Student: What is the target, and where does the binder sit on it?

Tutor: It is a CpXC domain-containing protein from a Chloroflexota bacterium, possibly just one domain of it. The binder, a three-helix miniprotein of 66 residues, lies against a target helix and the neighbouring strands and loops.

Student: These are the sequences I have.

Target: MRRESTRVVCGFGHQFETSVYRSANVTRAPELRQAIVSGQFNLTICPVCANESYADVPFLYHDTETSLRVWVYPDRNRHAREEILAKIRRAAVIVNTVLPTDRSGPELIFGLDELRDLIA

Starting binder: EIEKLEKELKRLAKEVEKKAEKNGNETYEDIYDEFYELIVEAVMGGEDEEEFIRKLIKVLKEYLEN

A model of the two together, with the target as the first chain:
């Protein structure tokens, strides 16, 4: 799993770059599941004002033990649900050629609260 | 074009599965991680479908060469 640099804006308008996970394979990295549950996942600290906040970026949650492959998008993107889902399903058609695995649960959810409810 | 690449991908995937079964899955897990990173790039970056398939093929070929 890789951390990627992304640009975020803190609650006071300061822009800065930070490292985030774009995917969380909790089968191989169970500490990431615990971080999601405890509110520590993709947590950033603004270098100007020290404000702590969640870096609200899309990521893929993956757990092979429960067959979950769930995309988590910011709640502000809920209006684009069908557009996002179309991209996810298009990629899934290609991937299922190689990884024809059963999956469970929703394909796409919005916000960490929905994810915590799903995995709790 | 895309049909041709998908057939190649399917063929390579079957060969990878055979090799992974022979080797007991350890290397197979590494392929899964790399695949998921490519999936993230494709979904978030709006990547061309042909380019996405070509990257998946490259991963499978590299696995088979080991």
């Amino acid at each position: 799993m890789r951390r990627e640099s992304t640009r975020v804006v803190c609650g006071f308008g300061h822009q800065f770059e930070t490292s985030v996970y774009r995917s969380a394979n909790v089968t191989r990295a169970p500490e990431l599941r615990q971080a999601i549950v405890s509110g520590q996942f993709n947590l950033t600290i603004c270098p100007v004002c020290a404000n702590e906040s969640y870096a609200d970026v899309p990521f893929l949650y993956h757990d092979t033990e429960t067959s979950l492959r769930v995309w988590v998008y910011p709640d502000r993107n809920r209006h684009a649900r069908e557009e996002i889902l179309a991209k996810i399903r298009r990629a899934a058609v290609i991937v299922n050629t190689v990884l024809p695995t059963d999956r469970s649960g929703p394909e796409l959810i919005f916000g960490l609260d929905e994810l915590r409810d799903l995995i709790a | 074009e895309i049909e041709k690449l998908e057939k190649e991908l399917k063929r390579l995937a079957k060969e990878v599965e055979k090799k992974a079964e022979k080797n007991g899955n350890e290397t197979y897990e590494d392929i899964y991680d790399e695949f998921y990173e490519l999936i993230v790039e494709a979904v978030m970056g709006g990547e061309d479908e042909e380019e996405f398939i070509r990257k998946l093929i490259k991963v499978l070929k590299e696995y088979l060469e080991n």

How should I read the results?

Tutor: All structures and effects on binding here come from computation, not laboratory measurement. Each mutant is built on, and compared with, the best design so far, the incumbent.

Student: Is the mutant with Lys10His, Phe35Tyr, Glu49Leu and Phe52Met a stronger binder?

Tutor: No, it is predicted to be weaker. In the incumbent, binder Lys10 rests on target Thr97, Phe35 on target Val98 and Leu99, Glu49 on target Ile94, and Phe52 on target Ala91, Ile94 and Val95. The mutant cannot be placed reliably, so its contacts are unknown and no single swap can be blamed.

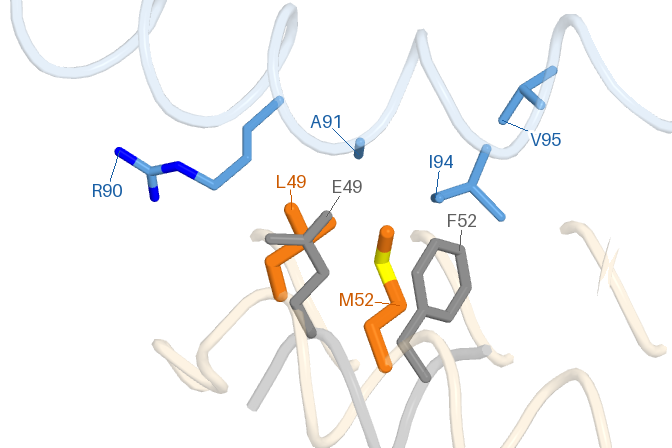
Phe52Met and Glu49Leu near target Arg90, Ala91, Ile94 and Val95, with old side chains gray, new ones orange and target residues blue. Throughout, dashed lines are the polar contacts of just the one model drawn; the text counts only contacts that most of the models share.

Student: Where does Phe35Trp alone land relative to the incumbent?

Tutor: Below it, in the prediction. Both rings, on the binder's second helix, lie against target Val98 and Leu99. The partners are unchanged, but the larger indole may fit this spot less comfortably.

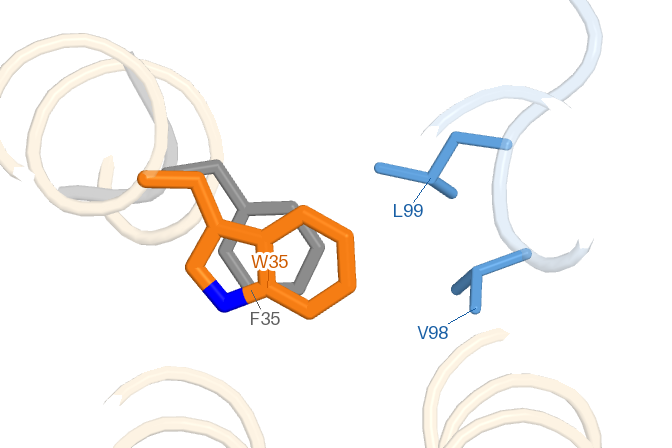
Phe35Trp beside target Val98 and Leu99.

Student: Would Glu6Asp with Asp33Glu outcompete the incumbent?

Tutor: Plausibly not; they are modelled as evenly matched. Binder position 6, in the first helix, only grazes the target either way. Binder Asp33 hydrogen-bonds to target Asn25 and forms a salt bridge with target Arg28, whereas the longer glutamate just brushes them and target Met1. Those polar bonds seem to count for little here.

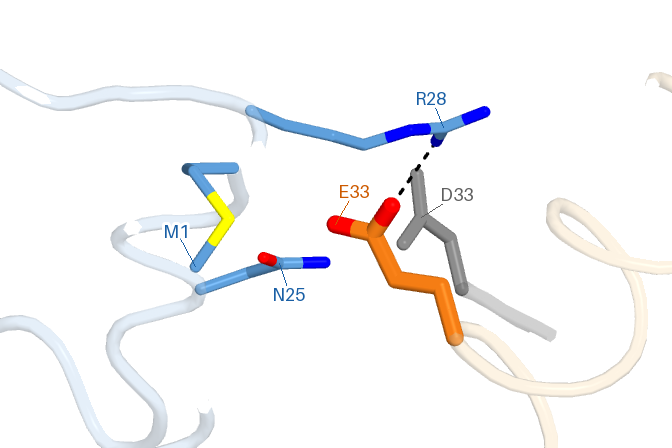
Asp33Glu near target Met1, Asn25 and Arg28.

Student: Would Asp30Tyr bind less well than the incumbent?

Tutor: No, it is expected to bind about as well. This binder loop position hardly reaches target Arg28 as either aspartate or tyrosine, so the ring finds little to lean on.

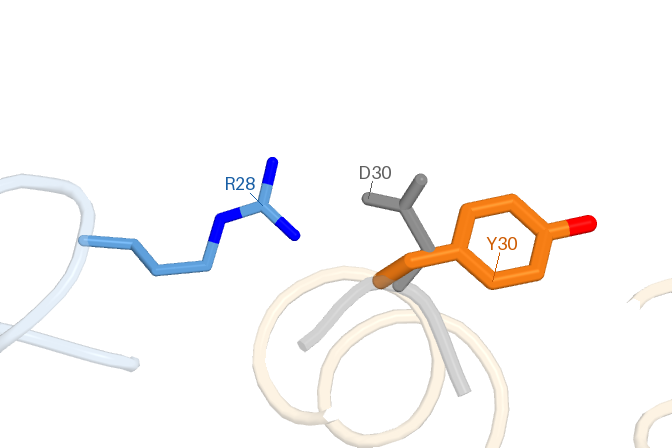
Asp30Tyr near target Arg28.

Student: Do Met44Leu and Leu56Lys make a stronger binder?

Tutor: No, the prediction is weaker, with no trustworthy placement. Binder Met44 had been lying against target Arg22, Pro58 and Trp71, while binder Leu56 only skimmed target Ile94. Leucine may lack methionine's reach, or lysine may unsettle the binder's own helix packing; the pair cannot tell us which.

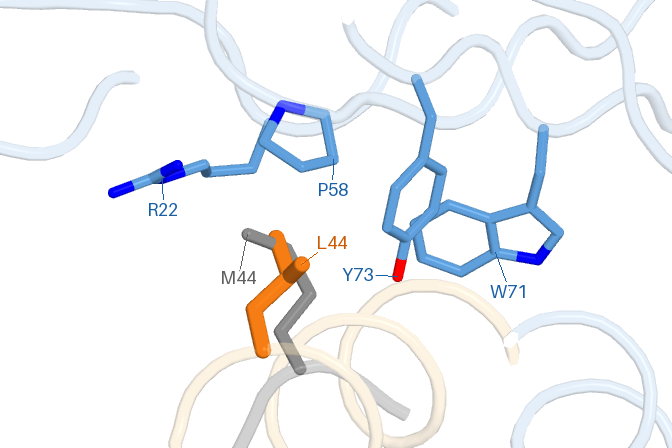
Met44Leu among target Arg22, Pro58, Trp71 and Tyr73.

Student: Where does Asp30Leu land?

Tutor: On par with the incumbent, as computed. Leucine also just grazes target Arg28, and binder Glu41 now sits near the like-charged target Glu4. With acidic, aromatic and aliphatic residues faring alike, position 30 looks peripheral.

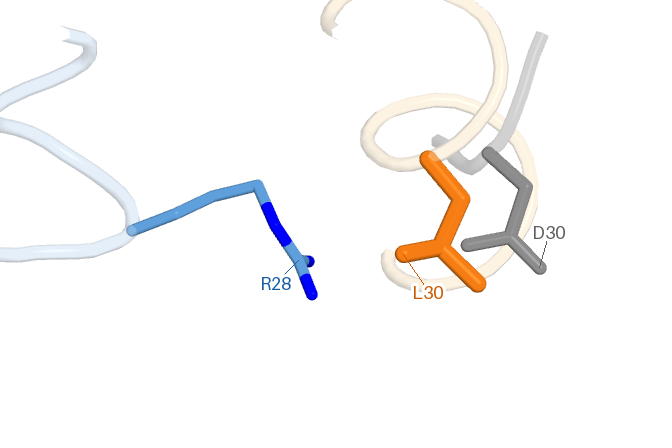
Asp30Leu near target Arg28.

Student: Would Ile39Thr with Glu49Asp outcompete the incumbent?

Tutor: Yes, the prediction suggests it would, so both swaps are carried forward. Binder Asp49, in the third helix, keeps glutamate's contact with target Ile94 and adds a salt bridge to target Arg90. Binder Ile39 pressed on target Val95, while the smaller threonine only brushes it and target Trp71 and Ala91. Binder Glu37 loses its hydrogen bond to target Ser23. The new charge pair is an appealing explanation, but either swap could be responsible.

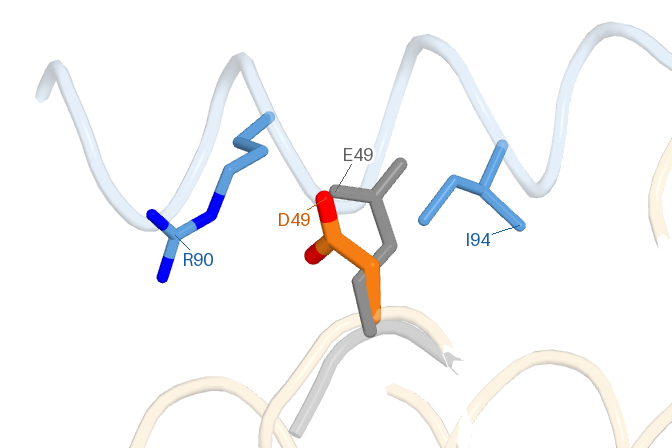
Glu49Asp beside target Arg90 and Ile94.

Student: Would Val43Ser bind less well than this new incumbent?

Tutor: Yes, less well, by prediction. Binder Val43, on the second helix, nestles against target Trp71, Lys87 and Ile88. Serine trades that for a hydrogen bond to target Tyr73, and binder Val40 and Met44 lose contact with target Trp71 and Pro58, respectively. Polar bonds gained here and at binder Glu37 apparently cannot repay the lost nonpolar packing.

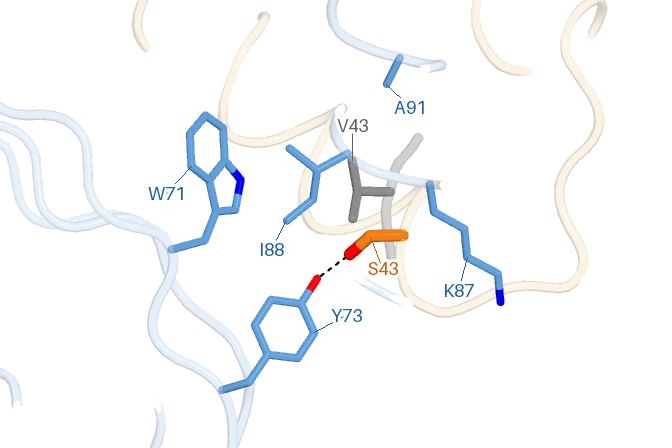
Val43Ser among target Trp71, Tyr73, Lys87, Ile88 and Ala91.

Student: Is the Glu34Leu and Phe52Leu mutant a stronger binder?

Tutor: No, it is modelled as weaker. Binder Glu34 had a salt bridge to target Arg2, and leucine there makes no lasting contact. Binder Leu52 holds target Ala91 and Ile94 but, unlike phenylalanine, misses Val95. Binder Met44 also slips off target Trp71. Any of these losses might matter.

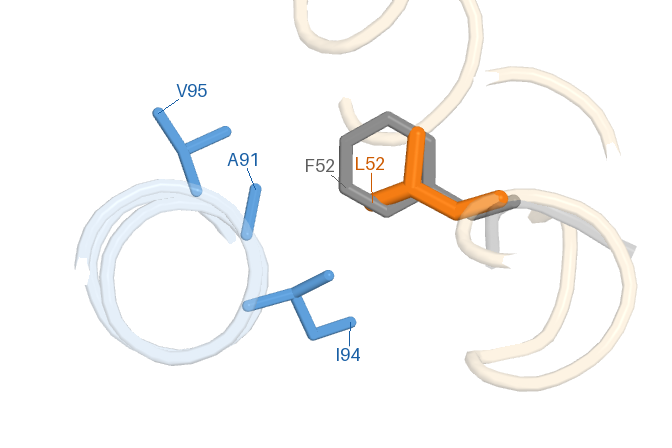
Phe52Leu beside target Ala91, Ile94 and Val95.

Student: Where does Phe35Ile land?

Tutor: Above the incumbent in the prediction, and it takes over. Isoleucine meets target Val98 and Leu99 just as phenylalanine did. Around it, binder Tyr36 picks up target Leu99 and Val40 picks up target Arg22, while binder Tyr32 leaves target His62 and Phe52 leaves target Val95. Since tryptophan fared worse, I infer that a compact hydrophobic side chain lets this helix settle better.

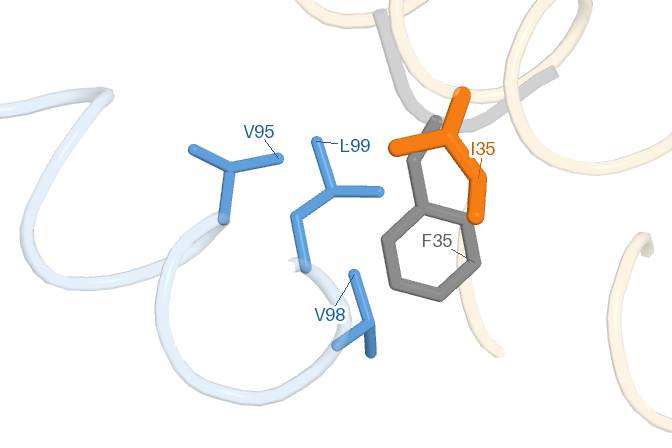
Phe35Ile beside target Val95, Val98 and Leu99.

Student: Would Val40Gln with Val43Glu outcompete the incumbent?

Tutor: No, it is predicted to lose by a wide margin. Binder Val40 covered target Arg22, Leu60 and Trp71, and glutamine keeps only Trp71. Binder Glu43 keeps target Lys87 but gives up Trp71 and Ile88. The whole binder shifts, its loop gaining contacts while its Asp33 loses the salt bridge to target Arg28. Polar groups probably suit this greasy patch poorly.

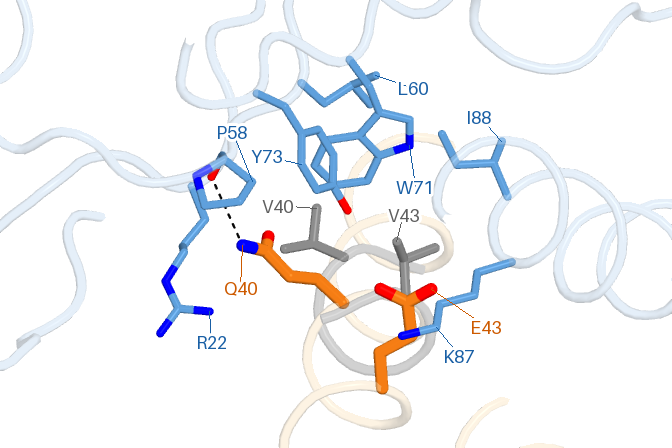
Val40Gln and Val43Glu near target Arg22, Leu60, Trp71, Lys87 and Ile88.

Student: Would Tyr28Val with Val43Tyr bind less well?

Tutor: Yes, far less well, the prediction says. Binder loop position 28 has no stable target contact before or after. Binder Tyr43 abandons valine's partners to lie on target Ala91 and hydrogen-bond to its backbone, and binder Leu9 and Ile35 lose target Thr97 and Val98, respectively. The ring may be too large for valine's niche, though the loop swap could contribute.

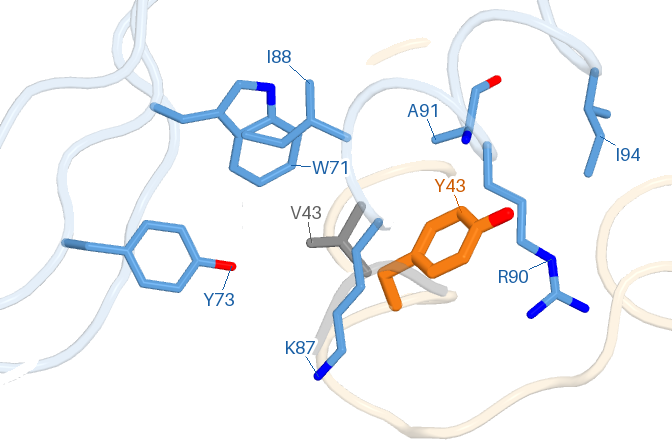
Val43Tyr near target Trp71, Lys87, Ile88 and Ala91.

Student: Do Glu34Gln, Tyr36Ile, Glu37Ala and Glu50Ala give a stronger binder?

Tutor: Yes, stronger as modelled, and all four enter the incumbent. Binder Ile36 keeps tyrosine's contacts with target Leu60 and His62 but drops Leu99 and a hydrogen bond to Arg69, while binder Tyr32 now lies against target His62 and hydrogen-bonds to it. Binder Ala37 removes a negative charge near target Glu4. Binder Gln34 gives up the salt bridge to target Arg2, and position 50 stays clear of the target. Less repulsion or a better-seated Tyr32 could explain the gain, but neither is isolated.

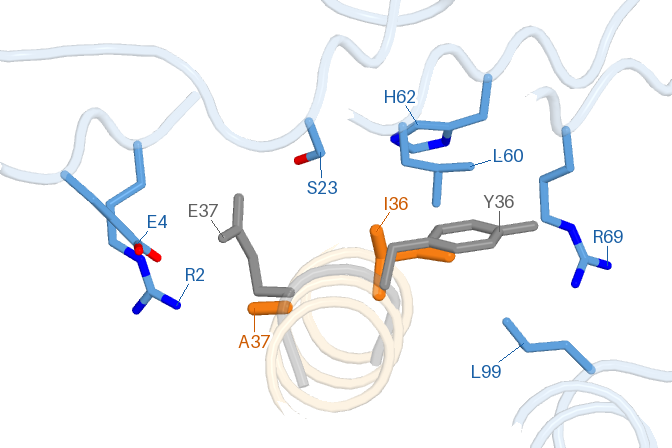
Tyr36Ile and Glu37Ala near target Arg2, Glu4, Leu60, His62, Arg69 and Leu99.

Student: Where does Glu6Met with Glu29Ala land?

Tutor: Above the incumbent, by computation, so both are kept. Binder Glu6 had no lasting contact, whereas methionine reaches target Ile94. In the binder's loop, Glu29 had a backbone hydrogen bond with target Arg28, which alanine merely grazes. Extra nonpolar cover for the target helix is a plausible cause, although the swaps come together.

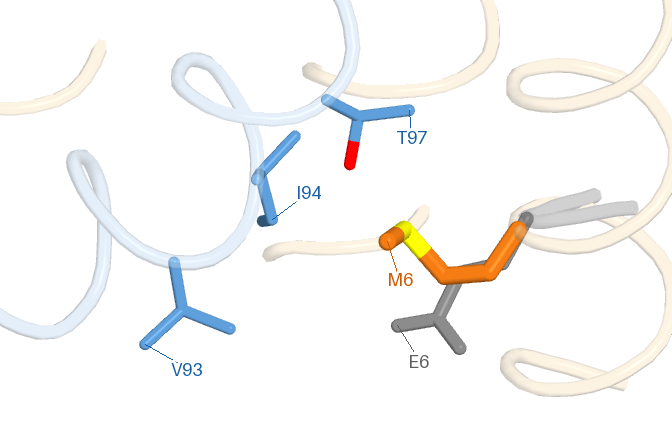
Glu6Met near target Val93, Ile94 and Thr97.

Student: Would Thr39Ile, restoring the starting residue, outcompete the incumbent?

Tutor: No, it is expected to lose. Isoleucine regains the contact with target Val95 that threonine hardly makes, and binder Phe52 reaches Val95 too, but binder Tyr28 and Ile35 both come off target Val98. Extra bulk here may lever the binder away from the end of the target helix. So threonine itself is favored, at least in this background.

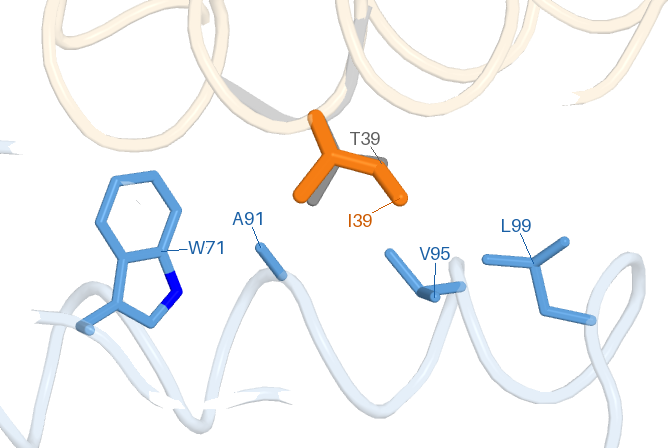
Thr39Ile among target Trp71, Ala91, Val95 and Leu99.

Student: Would Glu41Lys with Glu65Asn bind less well?

Tutor: No, about as well, in the prediction. Neither binder position, on the second and third helices respectively, holds on to the target before or after, which may be why changing their charge matters so little.

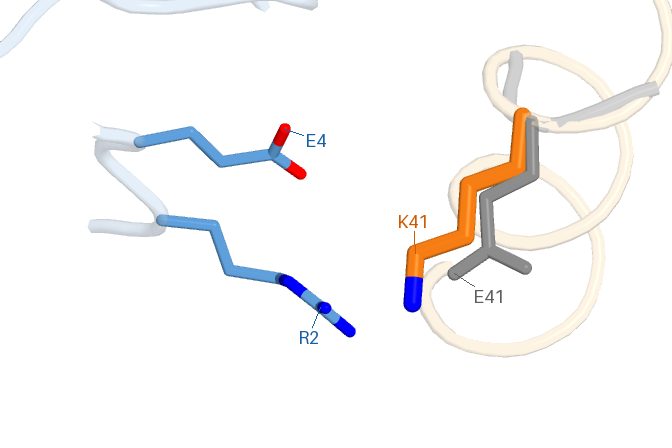
Glu41Lys with target Arg2 and Glu4.

Student: Is the Asp33Glu and Phe52Leu mutant a stronger binder?

Tutor: No, it is predicted to bind about as well, so the incumbent stays. Binder Glu33 keeps aspartate's hydrogen bond to target Asn25, and binder Leu52 meets target Ala91 and Ile94, as phenylalanine now does. Binder Thr39 gains target Val95 while binder Tyr28 loses target Val98. Leucine's earlier setback may therefore reflect its partner swap, Glu34Leu, or the different background.

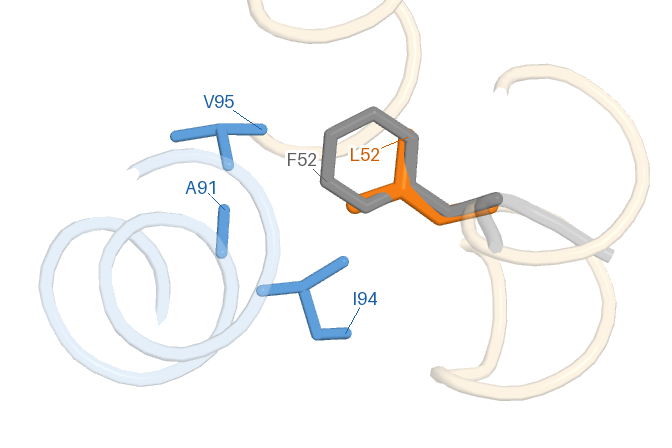
Phe52Leu near target Ala91, Ile94 and Val95.

Student: Which design comes out best overall?

Tutor: The one carrying Glu6Met, Glu29Ala, Glu34Gln, Phe35Ile, Tyr36Ile, Glu37Ala, Ile39Thr, Glu49Asp and Glu50Ala. It is predicted to bind far better than the start, with a confidently modelled interface.

Final binder: EIEKLMKELKRLAKEVEKKAEKNGNETYADIYDQIIALTVEAVMGGEDDAEFIRKLIKVLKEYLEN

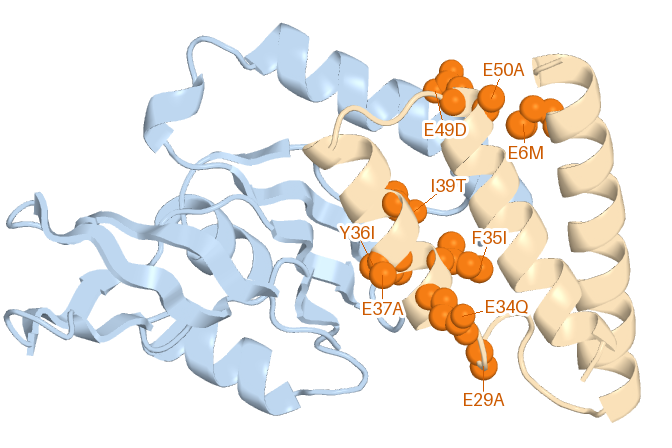
The whole final complex, with the target pale blue, the binder pale orange and side chains that differ from the start as orange spheres.

Student: So what does this target want from a binder?

Tutor: The predictions favor well-fitted, mostly nonpolar cover for two adjoining surfaces. Along the target helix, binder Met6, Phe52 and Ile53 gather on target Ile94, and binder Leu9 and Ile35 on target Val98. Position 35 does best with a compact hydrophobic residue, and 39 with threonine rather than isoleucine. Across the strands, binder Ile36, Val40, Val43 and Met44 cover target Leu60, His62, Trp71 and Pro58; every mutant altering 40, 43 or 44 fares worse.

At the rim, the favored design pairs binder Asp49 with target Arg90, Tyr32 with target His62 and Asp33 with target Asn25, and has no acid at 37 near target Glu4, though none of these is tested alone. Binder positions 30, 41 and 65 look tolerant. The predictions argue against added bulk at 35 or 39, polar or large residues at 40 and 43, and trading the nonpolar packing around target Trp71 for a hydrogen bond.